Client: A glutamate sits between a proline and a leucine on a loop of my target, a SnoaL-like domain-containing protein from Pseudomonadota.

The target sequence is: MTANFTGPLEDRVAIREVIETYADAVNRFDEELWASLWVEDSHWDLSHYPELGIVNGKRAIVDLWRSAMPAYPQLSFMVTIGAIRVDGDAAEARAYISEVYAEPGTERDKRARACYNDRLVRRDGRWFLQSRVFNIIHQT

My starting nanobody is: QLQLVESGGGLVQAGGSMRLSCAASGTSNLIGMGWHRQAPGKQRELVAKILVRTPKYDDSVKGRFTISRDNTKNTVYLQMNSLKVEDTAVYYCAASVDAKSNDYYWGQGTQVTVSS

Predicted starting complex, target first:
Amino acid sequence: MTANFTGPLEDRVAIREVIETYADAVNRFDEELWASLWVEDSHWDLSHYPELGIVNGKRAIVDLWRSAMPAYPQLSFMVTIGAIRVDGDAAEARAYISEVYAEPGTERDKRARACYNDRLVRRDGRWFLQSRVFNIIHQT
Amino acid sequence: QLQLVESGGGLVQAGGSMRLSCAASGTSNLIGMGWHRQAPGKQRELVAKILVRTPKYDDSVKGRFTISRDNTKNTVYLQMNSLKVEDTAVYYCAASVDAKSNDYYWGQGTQVTVSS
């Protein structure tokens, strides 16, 4: 089976909204909203950038986001969802990311295309990010 | 331009202690700082780093070394206790200035020699 979207419609819509809310929170620099999307035992795999590596736990994930985002005050973060596959209270998703941002300390724009491979979990009737694995596709 | 200035280092007896310091200048926003070391005939390896305020240690130094960061000075410290001859190496400060770059900056290195 190679279908990109499987599982109950209600769950697939909810997961889509988690991923789209993530993008909205990034574009609006809304830390509280962004943080709310992660479970406590979560992982943000940024191993593409060796010094970041895998960031474990919601507190550390939010700490990094809060510290890093001020360098990119003009960031634009767009998402297109490629797949959502639900299995009970677990799900996987693939999300394509297009970012435009200024190189820190300059007005020179940079562009990044990337893919997140996500795992999500349902807790108390809501879906949360359990892990996101970041993979760069192309960067200028 | 970012510059990393290391201080500390030198000769110490096994079982002793030493504190390394590294001050960053030329930029205001570092997301991570840390220490790597290179022993003779070996590749450079991570010793400890702080990402924002989350430390990570190589298993060989856990419980003996403590990394800390001064939030106001862009300065990172490595307190090395219970030193062993195997800790002998050149210790390099390292820093990352942003989350969307592979740019990684190194200091000049400082020799730590642990004698038995």

Consultant: We number each chain sequentially, without an antibody scheme. Every structure, and every verdict on whether binding rises, falls or holds, is computed rather than measured. The starting nanobody, our first reference, has no reliably modelled position on the target.

Client: Rate R53G/S101T as positive, negative or null for predicted affinity.

Consultant: Negative, the prediction says. CDR2 loses a long, positive side chain and CDR3 gains a methyl group. Neither design docks convincingly, so contacts cannot explain the drop.

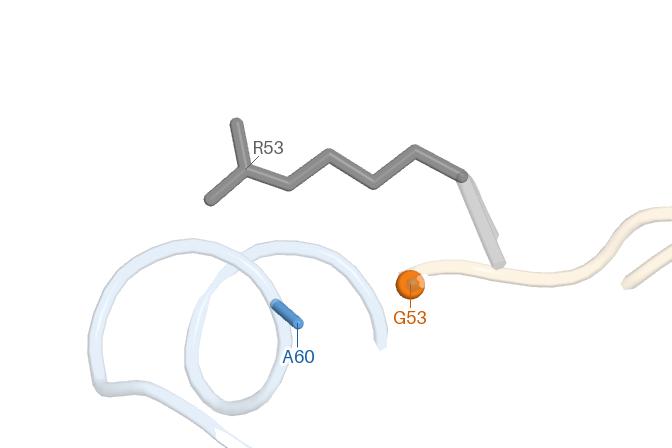
R53G near target A60, with the old binder laid onto the new pose, the old side chain gray, the new one orange and the target blue. These views use one predicted model apiece and draw its polar contacts as dashes; only those that persist from model to model count as bonds in the text.

Client: Is R53Y/N102D predicted to bind less well than the reference?

Consultant: Yes, weaker binding is predicted. Trading the CDR2 arginine for tyrosine and adding aspartate to CDR3 makes the binder more negative, but without a dependable pose the cause stays open.

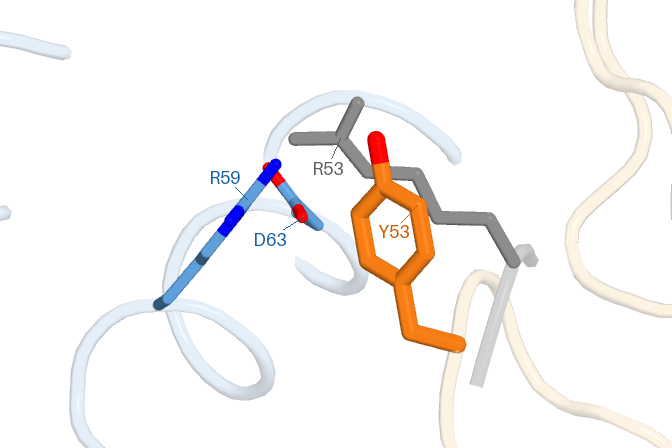
R53Y beside target R59 and D63.

Client: Would L51I/S101N be expected to mature affinity?

Consultant: No, it is predicted to erode affinity. A branch moves closer to the CDR2 backbone, and a CDR3 hydroxyl gives way to an amide. The placement is again too uncertain to interpret, and the start remains the reference.

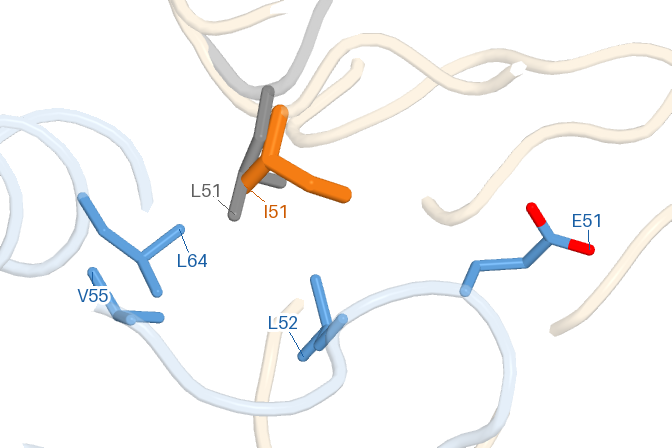
L51I among target E51, L52, V55 and L64.

Client: Evaluate S96L against the reference.

Consultant: It probably outperforms it. The complex now has a credible pose, with the new CDR3 leucine against target E51, that loop glutamate. Glutamate has a nonpolar stem below its charge, which leucine may cover better than serine can. S96L is carried forward.

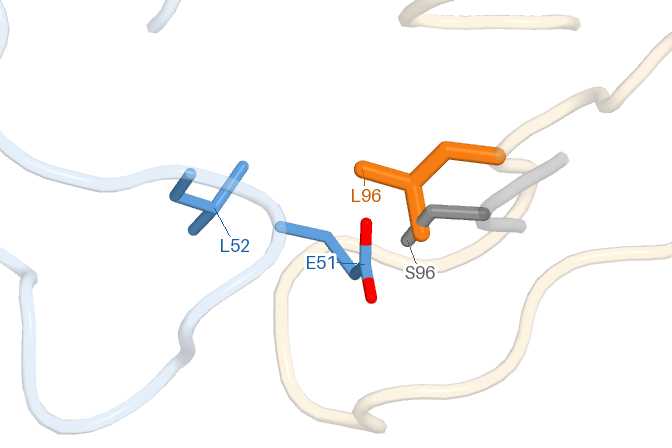
S96L beside target E51 and L52.

Client: How would you rate I31S/A99L for computed affinity?

Consultant: Negative, by prediction. In the reference, binder I31 in CDR1 rests on target helix residues L64, S67 and A68, while binder A99 in CDR3 meets target L52. The variant has no trustworthy pose. Serine may give up hydrophobic contact, or leucine may crowd its neighbor; this design cannot separate the two.

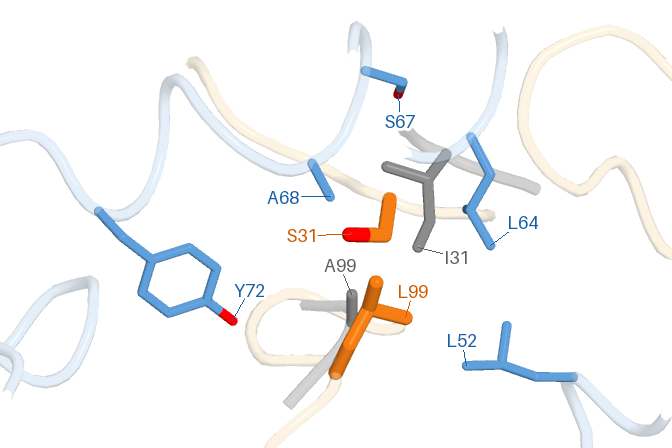
I31S/A99L with target L52, L64, S67, A68 and Y72.

Client: Is weaker binding predicted for N102L?

Consultant: No, comparable binding is expected. The CDR3 asparagine touches target Y49 and hydrogen-bonds to the backbone of target E51. Leucine keeps the first contact and exchanges the bond for packing against target L52, plausibly an even trade. The reference keeps asparagine.

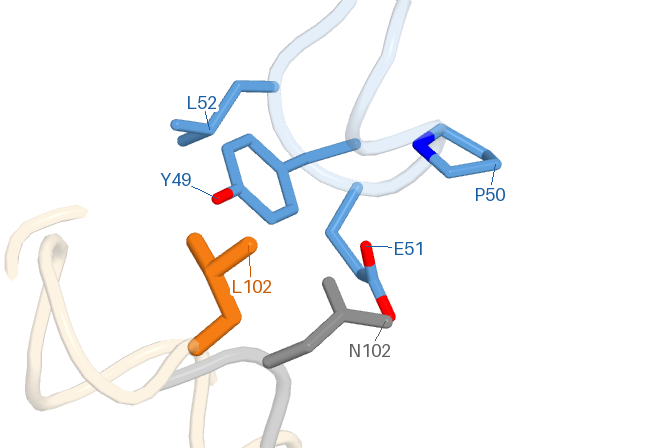
N102L along target Y49, P50, E51 and L52.

Client: Would Y104L count as affinity-maturing, as modelled?

Consultant: Yes, and the predicted gain is large. The CDR3 tyrosine both hydrogen-bonds to target E51 and lies against it, whereas leucine only packs there. Elsewhere, binder R53 gains contact with target R59, and binder V52 loses target L64. I infer that a compact hydrophobic fit is worth more here than the hydrogen bond. Y104L joins S96L in the reference.

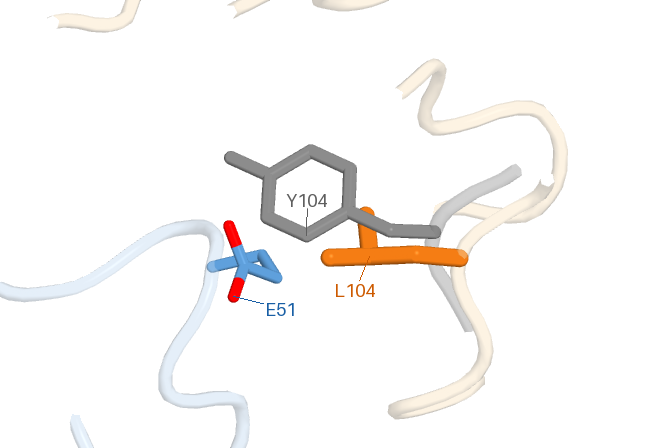
Y104L beside target E51.

Client: How does K100Y compare with the reference?

Consultant: It probably matches it. The CDR3 lysine lies against target Y49, Y72 and Y101, forms a salt bridge with target E99, and bonds through its backbone to target Y72 and Q139. Tyrosine contacts target Y72, L75, E99 and Y101 and hydrogen-bonds to that glutamate, which may offset the lost interactions. Lysine stays.

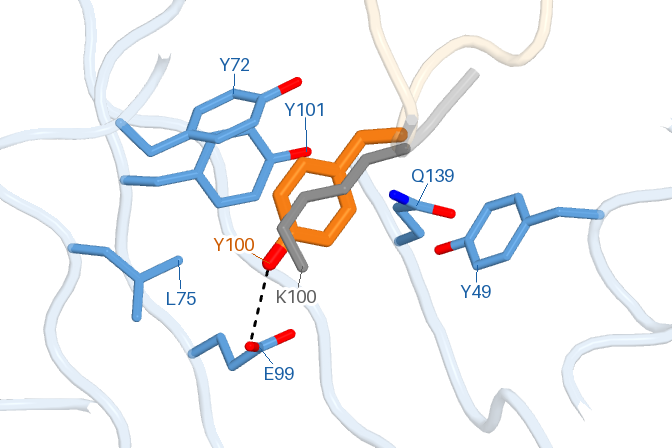
K100Y among target Y49, Y72, L75, E99, Y101 and Q139.

Client: Is R53P positive, negative or null for predicted affinity?

Consultant: Negative, as modelled. The CDR2 arginine forms a salt bridge with target D63, despite like charges nearby on target R59 and R66. Proline still touches the aspartate but cannot pair with its charge, and binder I31 loses target S67. The missing bridge or a stiffer backbone could be responsible.

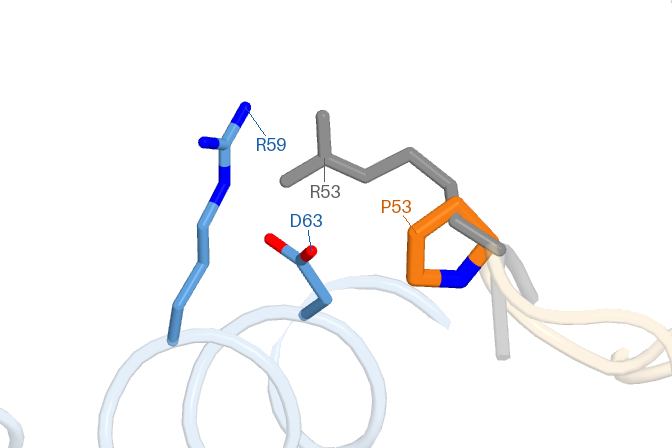
R53P beside target R59 and D63.

Client: Is V52K expected to bind less well than the reference?

Consultant: Yes, much weaker binding is predicted. Both side chains reach from CDR2 to target D63, but lysine brings a positive charge close to target R66, and binder L51 loses its contact with target L64. Repulsion and extra length may both contribute.

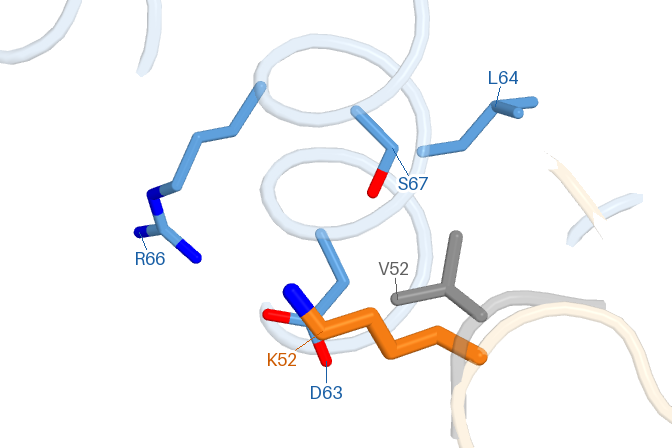
V52K facing target D63, L64, R66 and S67.

Client: Is V52H predicted to mature affinity?

Consultant: No, computed affinity erodes. Histidine keeps the contact with target D63 and adds a hydrogen bond to target S67. However, binder I31, L51 and R53 lose their packing against target S67, L64 and R59, respectively. The new bond apparently cannot repay that loosening along the helix.

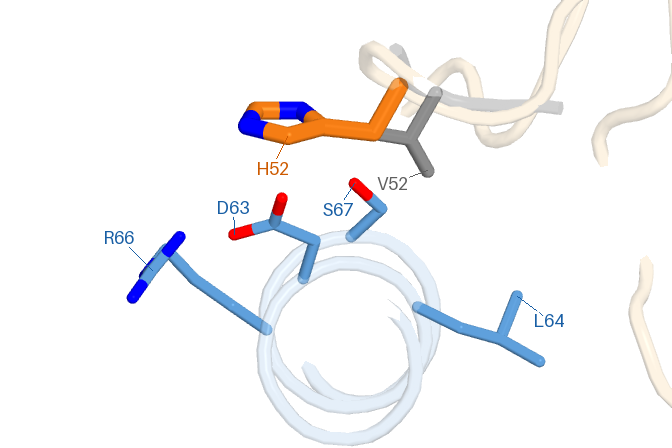
V52H facing target D63, L64, R66 and S67.

Client: Evaluate V52Y against the reference.

Consultant: It probably underperforms by a wide margin. Tyrosine touches target S67 as well as D63, but binder I31 loses target S67 and binder L51 loses target L64. Lysine, histidine and tyrosine all break that leucine pairing, suggesting that larger side chains push the binder away from the helix. Valine stays.

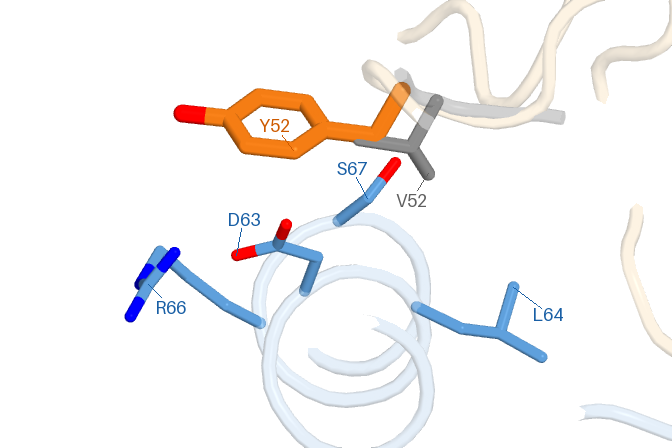
V52Y facing target D63, L64, R66 and S67.

Client: Rate N29M/K49M for computed affinity.

Consultant: Strongly negative, in the prediction. Binder N29 in CDR1 only grazes target A71, whereas binder K49 in CDR2 forms a salt bridge with target E51 and hydrogen-bonds to the backbone of target P50 and E51. With both methionines, no reliable pose emerges. Losing the lysine's charged tip is the likelier cause, though neither substitution is tested alone.

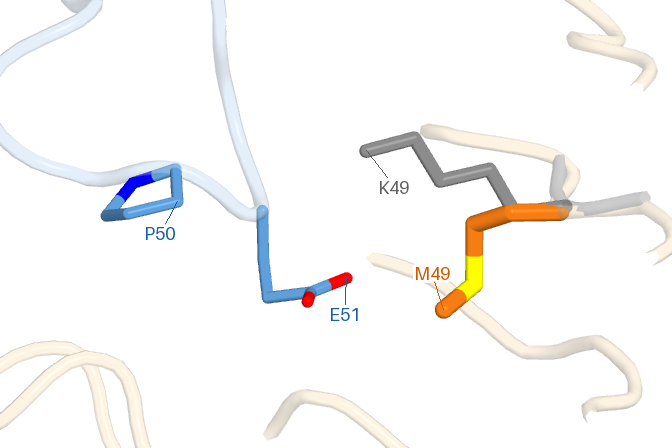
K49M near target P50 and E51, with the variant laid onto the earlier design's pose.

Client: Would weaker binding be predicted with K100W?

Consultant: No, similar binding is expected. Tryptophan gives up the lysine's salt bridge and backbone bonds but settles against target W44, L46, Y49, L52, A68 and Y72. Broad hydrophobic contact seems to compensate without bringing an advantage, so the reference is unchanged.

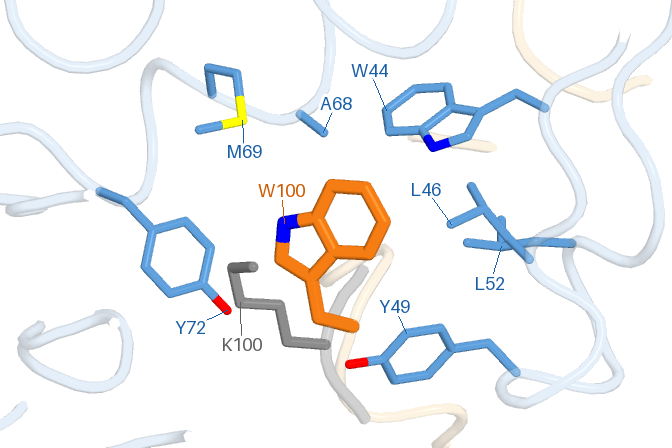
K100W among target W44, L46, Y49, L52, A68, M69 and Y72.

Client: Is S28F/L30I expected to be an affinity-maturing change?

Consultant: Yes, it is predicted to mature affinity. In CDR1, position 28 has no lasting target contact with either side chain, and position 30 only brushes target S67 before and after. However, binder N29 gains a hydrogen bond to the backbone of that serine, and binder V52 now packs against it. The benefit may come indirectly through loop shape, and neither substitution can take sole credit. Both enter the reference.

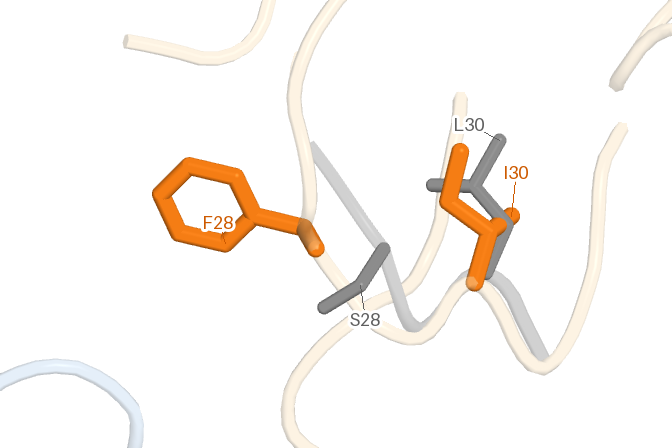
S28F/L30I, with no target residue close enough to be drawn.

Client: How does L104A fare against the reference?

Consultant: It probably falls far short. Leucine lies against target E51, while alanine holds no consistent contact. Binder L96 picks up target L52, but binder V52 and N102 lose target S67 and P50, respectively. Alanine appears too short to support this part of the interface.

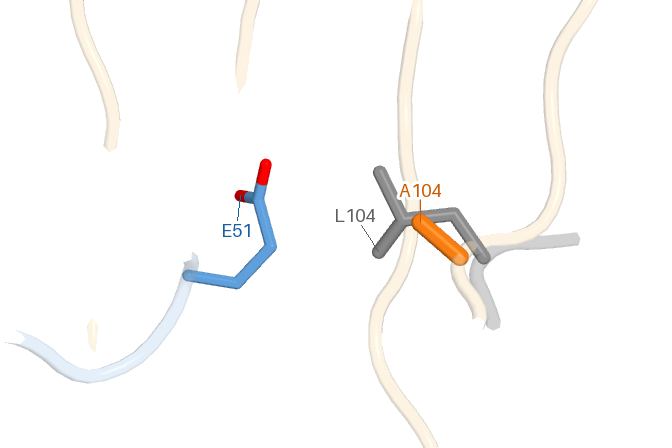
L104A beside target E51.

Client: Rate I31V/L104I as positive, negative or null.

Consultant: Strongly negative, according to the prediction. Binder position 31 still meets target S67 and A68, and position 104 still meets target E51. Binder D98 gains packing with target Y72, binder N102 shifts from target P50 to Y49, and binder V52 loses target S67. These contacts do not readily explain so large a drop. Side-chain shape may matter at either position.

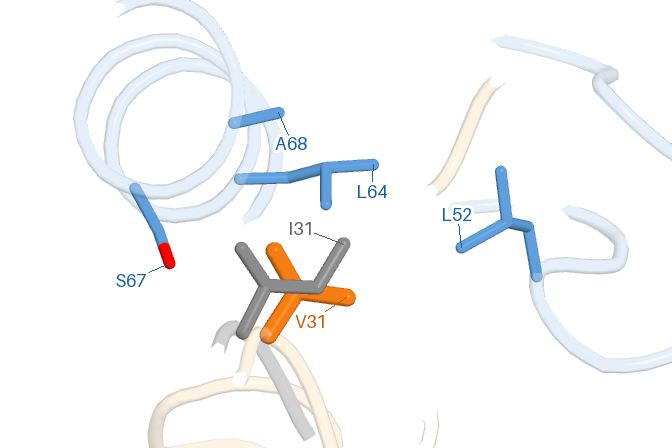
I31V among target L52, L64, S67 and A68.

Client: Which design comes out best overall?

Consultant: The one carrying S28F/L30I/S96L/Y104L. It is predicted to bind far better than the start, with moderate confidence in its modelled interface.

Its sequence is: QLQLVESGGGLVQAGGSMRLSCAASGTFNIIGMGWHRQAPGKQRELVAKILVRTPKYDDSVKGRFTISRDNTKNTVYLQMNSLKVEDTAVYYCAALVDAKSNDLYWGQGTQVTVSS

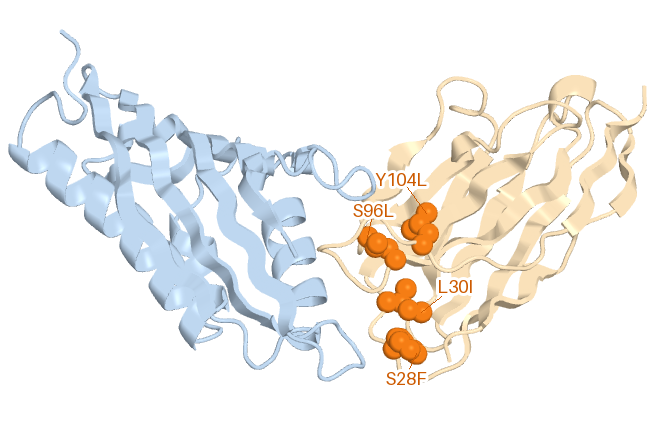
The whole final complex, with the target pale blue, the binder pale orange and the side chains that differ from the start as orange spheres.

Client: What does this target want from a binder?

Consultant: The predictions favor surrounding target E51 with leucines at binder positions 96 and 104, while binder K49 bonds to its backbone. Along the target helix, they favor aliphatic side chains at binder I31, L51 and V52, with binder R53 pairing with target D63. Binder N29 bonds to the same helix when F28 and I30 flank it.

In CDR3, binder D98, A99 and K100 hydrogen-bond to target Y72. Binder position 100 accepts lysine, tyrosine or tryptophan about equally, and position 102 accepts asparagine or leucine.

In the binder, the predictions argue against bulk at 52, proline at 53, and alanine or tyrosine at 104. They also caution against shrinking I31, removing the charge of K49 or placing isoleucine at 104, though that evidence comes only from paired substitutions.